Side-chain edits in a nanobody against an Actinomycetota toxin

The target was the toxin component of an Actinomycetota toxin-antitoxin system, possibly one domain of it: MKIHESARKHGVADEDIVHAIDHALVIDDIGEEPDRWLVLGPDRAANMLEVVVLTTVEGTQLAIHAMRMRPAYEQLLRS

The starting nanobody, numbered sequentially along its chain, was: EVQLLESGGGEVQPGGSLRLSCAASGFSIDYLKMSWYRQAPGKQREWVSVIGYGDKTKYAESVKGRFTISRDNAKNTLYLQMSSLRAEDTAVYYCAKSIKLPPGGYSRDKTYWGQGTLVTVKP

The predicted pose of the binder on its target:
Amino acid sequence: MKIHESARKHGVADEDIVHAIDHALVIDDIGEEPDRWLVLGPDRAANMLEVVVLTTVEGTQLAIHAMRMRPAYEQLLRS
Amino acid sequence: EVQLLESGGGEVQPGGSLRLSCAASGFSIDYLKMSWYRQAPGKQREWVSVIGYGDKTKYAESVKGRFTISRDNAKNTLYLQMSSLRAEDTAVYYCAKSIKLPPGGYSRDKTYWGQGTLVTVKP
């Protein structure tokens, strides 16, 4: 897992981004070319994050966006 | 409650245009793949178009060049602009959000469907 600088723009620490991905509750397919995933998962203090991850054609996973999960996604956790 | 509500269907002459809307509530469509499907009488539901992250779009071959998918994230609304309509476009049109959950998270695939909006292209 690599962290792009665009994922840091909301002040989420790299370790919290990695924690959310490793403990994800939702991983949703949101695009292709390249493959893109919305990840909803907790940071190290159990706050929910929303993270966008892409997989490059070389197979590298790269976090490109991360912030505190907006309440609008809460219902996706309940399904 | 997650809900999708389509509108904008109606009767139209061949060659005509319609714009369908899908108002989403209970979740933000920002980032997400959002799709249009349609079901003609006596046929299986078929995929029409998808918009995904970065507003990247794809279309079924039968509608390319005639239909345009778009969205307005501020209004949380998905659109389908249809033009050059033909009799074979007559169908109930549905917007949809599919969630595919791999192992390790919530392990439930789910598709949210709207109620549908009828488009009739008169002969």

All structures and outcomes here came from computed predictions, not from measurements.

Evaluating S98T/P102V pointed to better predicted binding than the start. In the binder's CDR3, Pro102 had rested against target Ile27. Val102 also reached target Ala24 and Leu25 and formed a backbone hydrogen bond with Leu25, plausibly because valine has the amide hydrogen that proline lacks. Binder Thr98, like the serine, only grazed target Asp28. Among other shifts, binder Lys100 gained a backbone hydrogen bond with target Ile27, while binder Asp30 and Tyr31 lost polar contacts with target Arg70. Both edits were carried forward.

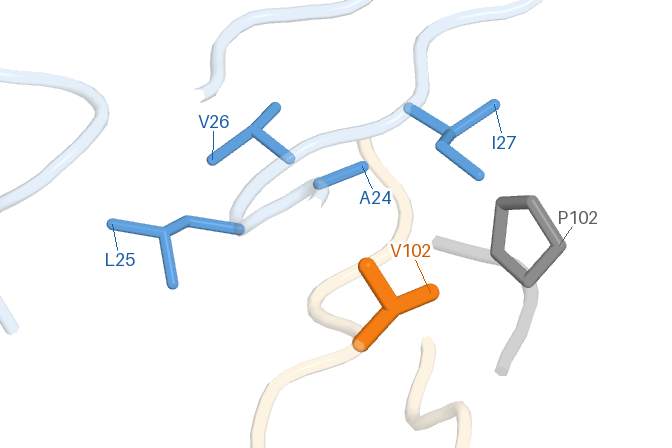
P102V near target Ala24, Leu25, Val26 and Ile27, with the old binder laid onto the new pose, the old side chain gray, the new one orange and target residues blue. Throughout, dashed lines are the polar contacts of just the one model drawn; some don't hold up in repeat predictions, and the text doesn't count them.

When the binder carried K33N/L101V, its predicted affinity fell below that of the best design so far. Lys33 in the binder's CDR1 had formed salt bridges with target Asp29 and Glu32, whereas binder Leu101 only brushed the surface. The variant could not be placed reliably, but losing that positive charge was a likely cost. Neither edit was kept.

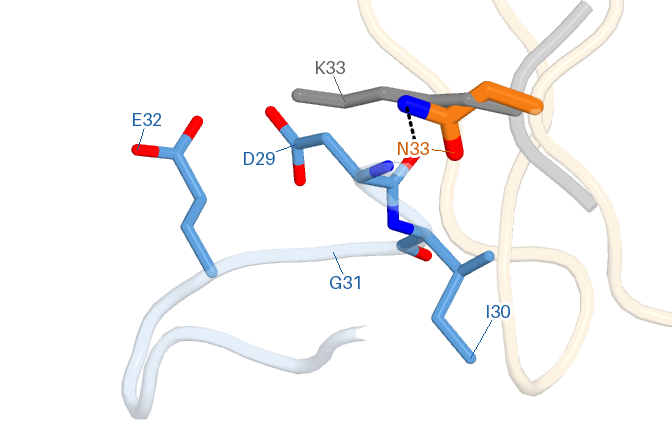
K33N beside target Asp29, Ile30 and Glu32.

When Y31I/K100Y was introduced, modelled binding stayed about the same. Binder Ile31 still met target Ile30 but lacked the tyrosine's contact with target Leu38 and hydrogen bond to Glu50. Binder Tyr100 preserved the lysine's packing and backbone hydrogen bond with target Ile27, suggesting that a positive charge was unnecessary there. The best design so far was unchanged.

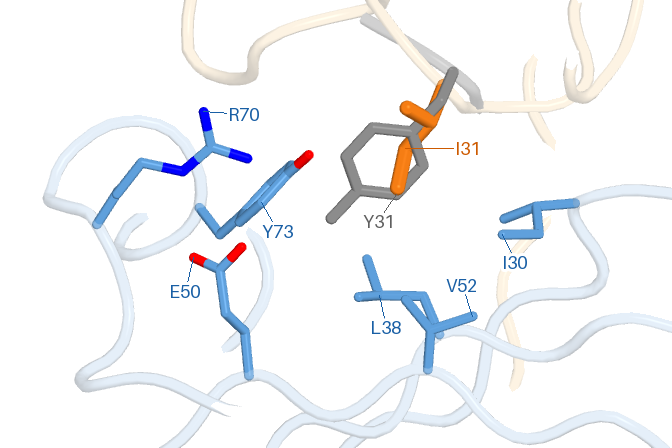
Y31I among target Ile30, Leu38, Glu50 and Tyr73.

The computed verdict on F27H/G52P was that it seemed to hurt binding greatly. Binder Phe27 had lain against target Leu76, and Gly52 in the binder's CDR2 had skimmed target Ile30. No dependable complex emerged. Histidine may have suited the leucine poorly, or proline may have distorted CDR2. The pair was dropped.

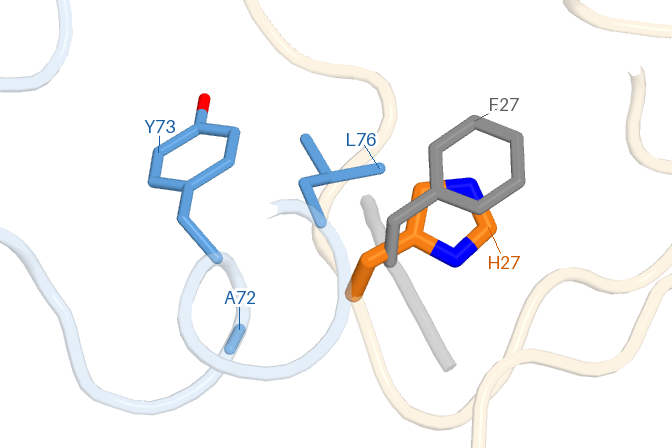
F27H near target Ala72, Tyr73 and Leu76.

With G26S/Y53E, predicted binding went down. Binder Gly26 had made only glancing contacts, but binder Tyr53 had leaned on target Ile30 and Arg36 and shared a backbone hydrogen bond with Ile30. The new arrangement was uncertain. Although glutamate could in principle pair with arginine, it may have been a poor substitute for the broad ring. The edits were set aside.

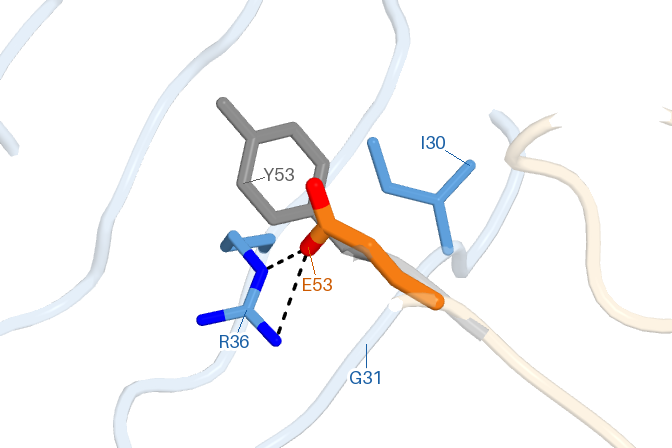
Y53E beside target Ile30, Gly31 and Arg36.

Evaluating F27G/L32P pointed to far poorer predicted binding, and neither edit was retained. Glycine removed the binder ring that had met target Leu76, while proline replaced binder Leu32, which lay lightly against target Asp28, Ile30, Leu38 and Tyr73. Without a trustworthy model of the complex, lost packing and a disturbed CDR1 backbone both remained possible causes.

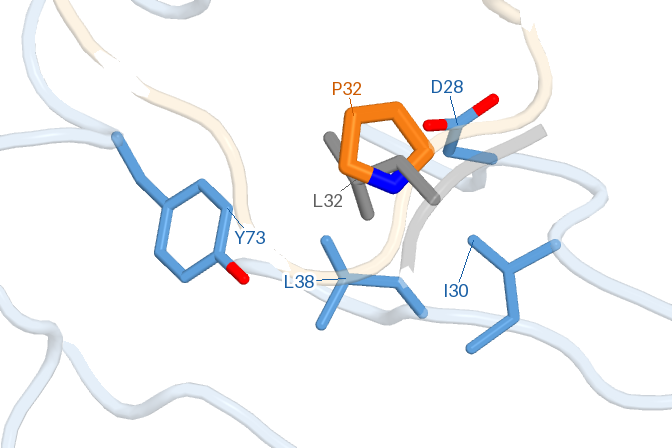
L32P among target Asp28, Ile30, Leu38 and Tyr73.

When the binder carried G52S/P103V, its predicted affinity rose sharply. Binder Ser52 added only a faint contact with target Gly31 to the one with Ile30, and binder Val103 gave up the proline's packing against target Leu25. Binder Lys56 no longer sat near target Arg36, which may have eased repulsion, but the contacts did not readily explain so large a gain. Both edits joined the best design so far.

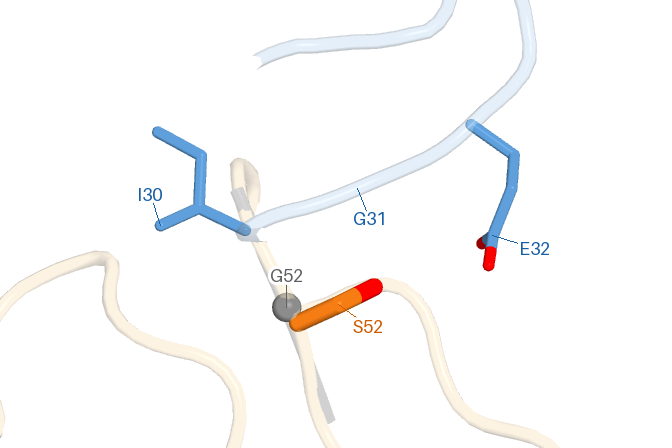
G52S beside target Ile30, Gly31 and Glu32.

Introducing K33S/Y53K gave much looser modelled binding. Binder Ser33 hydrogen-bonded to the backbone of target Asp29 but lost the salt bridges to Asp29 and Glu32. Binder Lys53 kept its hold on target Ile30, yet put a positive charge beside target Arg36, where the tyrosine had packed. Either change could have spoiled the charge match, and both were discarded.

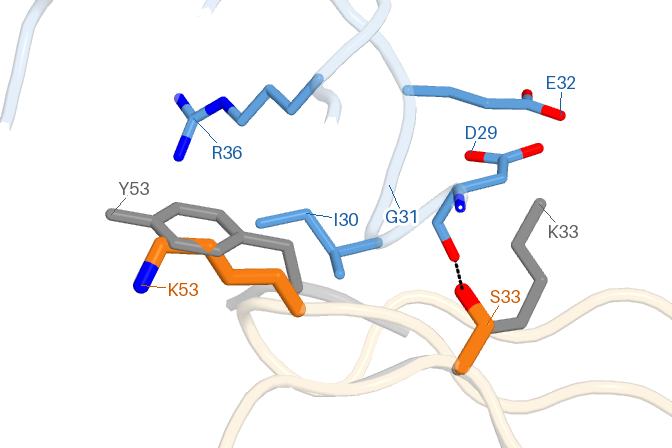
K33S/Y53K near target Asp29, Ile30, Glu32 and Arg36.

The computed verdict on Y31P/S52G was that it seemed to matter little. Binder Pro31 lost the tyrosine's hydrogen bonds to target Glu50 and Arg70 and most of its packing, again suggesting a tolerant position. Restoring binder Gly52 removed the faint contact with target Gly31. This hinted that serine had not been essential to the earlier gain, though the two edits could have offset each other. The best design so far kept Tyr31 and Ser52.

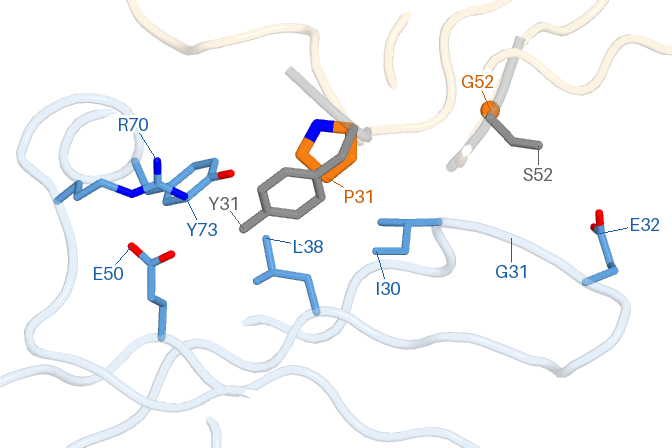
Y31P/S52G near target Ile30, Gly31, Glu50 and Arg70.

With L32F/I99L, predicted binding dropped steeply. Binder Phe32 pressed against target Asp28, Leu38, Tyr73 and Leu76, where leucine had made only light contacts, and binder Leu99 kept the isoleucine's partners, target Val26, Asp28 and Leu76. Binder Asp30 regained a salt bridge with target Arg70, but binder Lys100 stopped packing against target Ile27. The added contacts may have come at the price of crowding or a shifted CDR3. Neither edit was adopted.

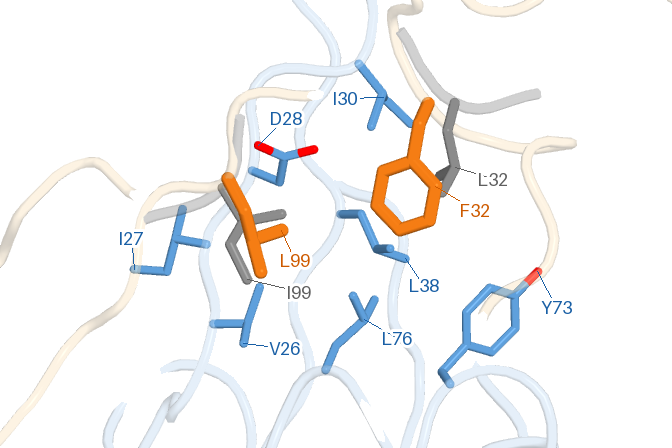
L32F/I99L among target Val26, Asp28, Leu38, Tyr73 and Leu76.

Evaluating L101M/Y112L pointed to much poorer modelled binding, so the pair was left behind. Binder Met101 settled more closely against target Val26, while binder Leu112 lost the tyrosine's light contacts with target Gln75, Leu76 and Ser79. The salt bridge from binder Lys33 to target Glu32 also disappeared, as did the packing of binder Lys100 against target Ile27, so the cost may have been indirect.

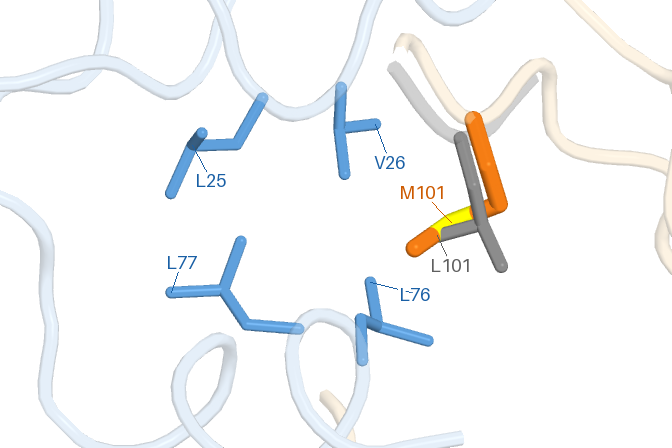
L101M near target Leu25, Val26 and Leu76.

When the binder carried L32N/Y53Q, its expected affinity fell a long way. Polar amides replaced binder Leu32, near target Leu38 and Tyr73, and binder Tyr53, which had covered target Ile30 and Arg36. The binder's placement was unresolved, so lost hydrophobic surface was only a plausible explanation. The edits were not kept.

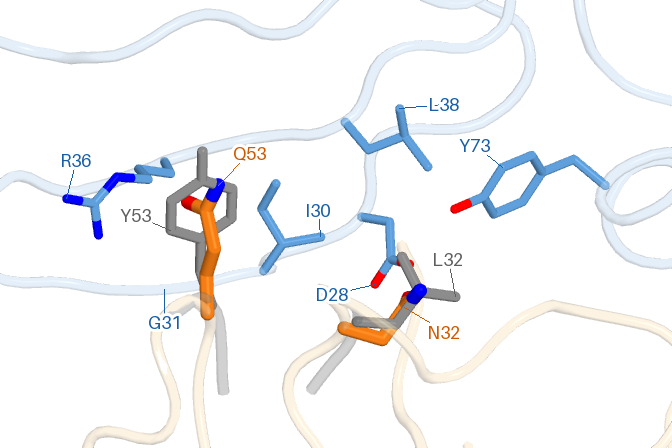
L32N/Y53Q near target Ile30, Arg36, Leu38 and Tyr73.

Introducing D30E/S107T gave tighter modelled binding. Binder Glu30, like the aspartate, only grazed target Tyr73, and binder position 107 had no lasting contact before or after. Elsewhere, binder Ser28 traded packing against target Tyr73 for a backbone hydrogen bond with Ala72, binder Val102 regained target Ala24, and binder Tyr31 loosened from target Ile30 and Glu50. A small resettling of the loops may have been responsible. Both edits were carried forward.

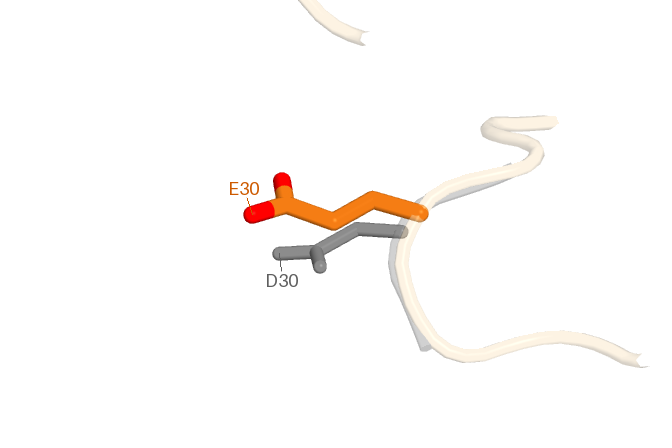
D30E on the binder, with no target residue close enough to be drawn.

The computed verdict on F27W/K110H was that it seemed to hurt binding badly. Binder Trp27 met target Leu76 as phenylalanine had, and binder His110 lay against target Ser79, where lysine had brushed Arg78 and Ser79. These contacts did not explain the loss. The best design so far stood.

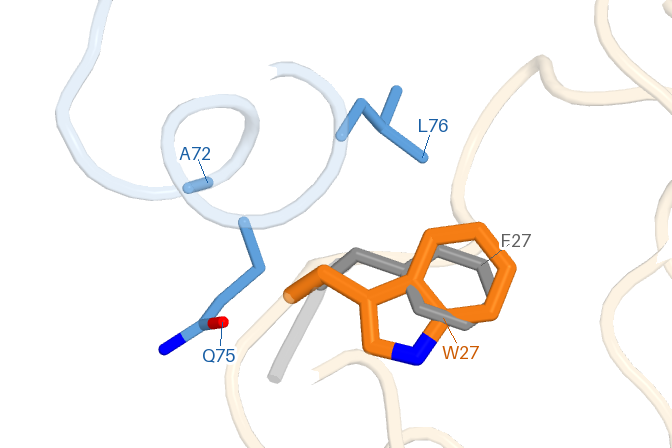
F27W beside target Ala72, Gln75 and Leu76.

With Y53A/V102L, predicted binding went far down. Binder Ala53 kept the backbone hydrogen bond with target Ile30 but lost the ring's packing against Ile30 and Arg36. Binder Leu102 retained the valine's contacts and added target Val26. The missing ring was the more visible cause, although the larger leucine could also have contributed. Both edits were dropped.

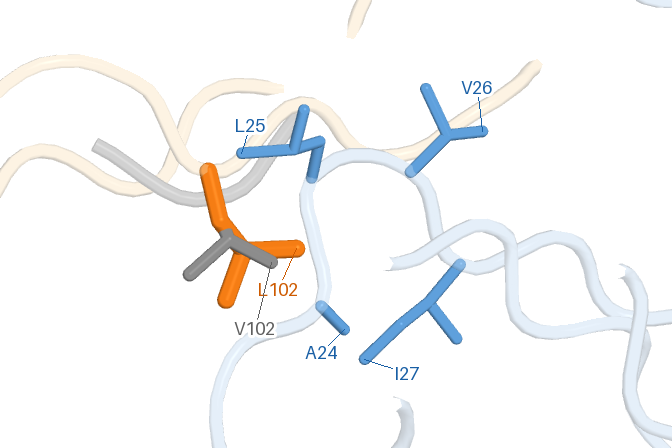
V102L beside target Ala24, Leu25, Val26 and Ile27.

Evaluating I99M/Y112Q pointed to far weaker predicted binding. Binder Met99 held target Val26 and Leu76 but lost Asp28, and binder Gln112 lost the tyrosine's slight contacts around target Leu76. Binder Lys100 again ceased packing against target Ile27. The branched isoleucine or the aromatic ring may have helped hold CDR3 in shape, and both stayed in the best design so far.

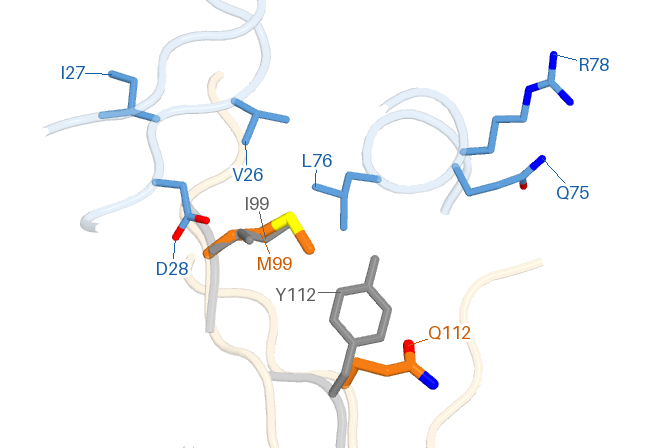
I99M/Y112Q near target Val26, Asp28, Gln75 and Leu76.

When the binder carried G26I/K100D, its predicted affinity fell sharply. Binder Ile26 rested on target Gln75, which glycine had scarcely reached. Binder Asp100 kept the lysine's contacts with target Ile27, but binder Lys33 lost its salt bridge to target Glu32. Since tyrosine had been tolerated at binder position 100, adding negative charge near an acidic strand seemed a likelier problem than losing lysine, though replacing the flexible glycine could also have mattered. Neither edit was kept.

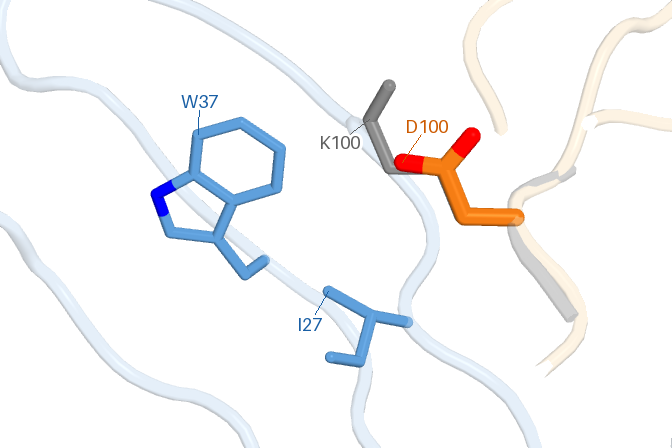
K100D near target Ile27 and Trp37.

Introducing K33Y/V102L gave much looser predicted binding, and the pair was set aside. Tyrosine could not replace the salt bridges from binder Lys33 to target Asp29 and Glu32, while binder Leu102 added bulk where valine had fitted against target Ala24, Leu25 and Ile27. The complex was too uncertain to show what either residue did.

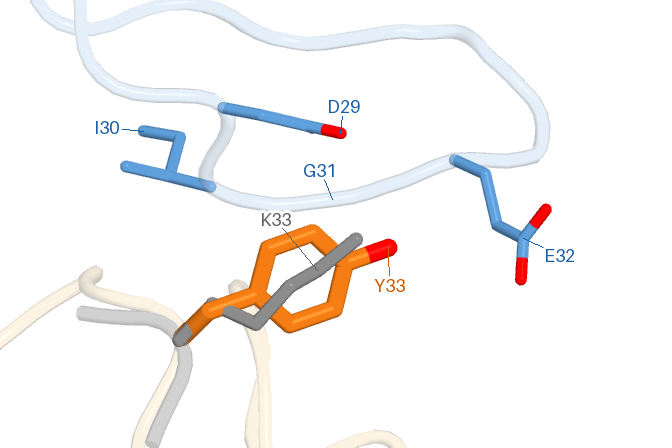
K33Y beside target Asp29, Ile30 and Glu32.

The computed verdict on Y31L/V102F was that it seemed to hurt binding severely. Binder Leu31 skimmed target Ile30 as tyrosine had, and binder Phe102 kept all the valine's partners, so the contacts offered no explanation. The earlier tolerance at binder position 31 pointed tentatively to the bulk of phenylalanine. These edits were not adopted.

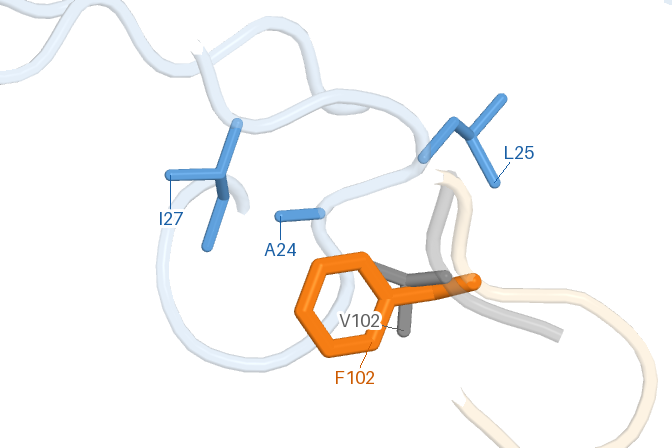
V102F beside target Ala24, Leu25 and Ile27.

The best design overall carried D30E/G52S/S98T/P102V/P103V/S107T and was predicted to bind far better than the start, with a confidently modelled interface: EVQLLESGGGEVQPGGSLRLSCAASGFSIEYLKMSWYRQAPGKQREWVSVISYGDKTKYAESVKGRFTISRDNAKNTLYLQMSSLRAEDTAVYYCAKTIKLVVGGYTRDKTYWGQGTLVTVKP

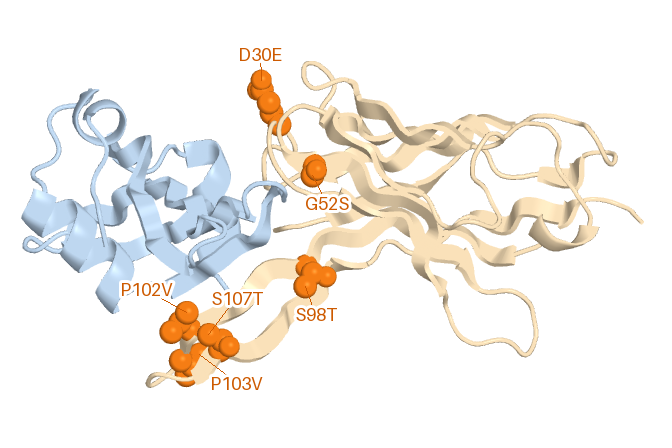
The whole final complex, with the target pale blue, the binder pale orange and side chains that differ from the start as orange spheres.

The predictions favored a binder that followed the target's exposed strand, with backbone hydrogen bonds from binder Val102, Lys100 and Tyr53 to target Leu25, Ile27 and Ile30, respectively. They favored positive side chains opposite the acidic residues, binder Lys33 for target Asp29 and Glu32 and the unedited binder Lys97 for target Asp28. For packing, the preferred binder residues were an aromatic Tyr53 over target Ile30 and Arg36, compact branched Ile99 and Val102 along the strand, and hydrophobic Phe27 and Leu32 against the target's helical Leu76 and Tyr73. Binder position 31 appeared more forgiving.

The predictions disfavored designs that removed the binder's charge at position 33 or its rings at 53 and 112, replaced Phe27, Leu32 or Ile99, enlarged Val102, or put an acid at 100 or a proline at 52. Because the edits came in pairs, each preference at a single position remained an inference.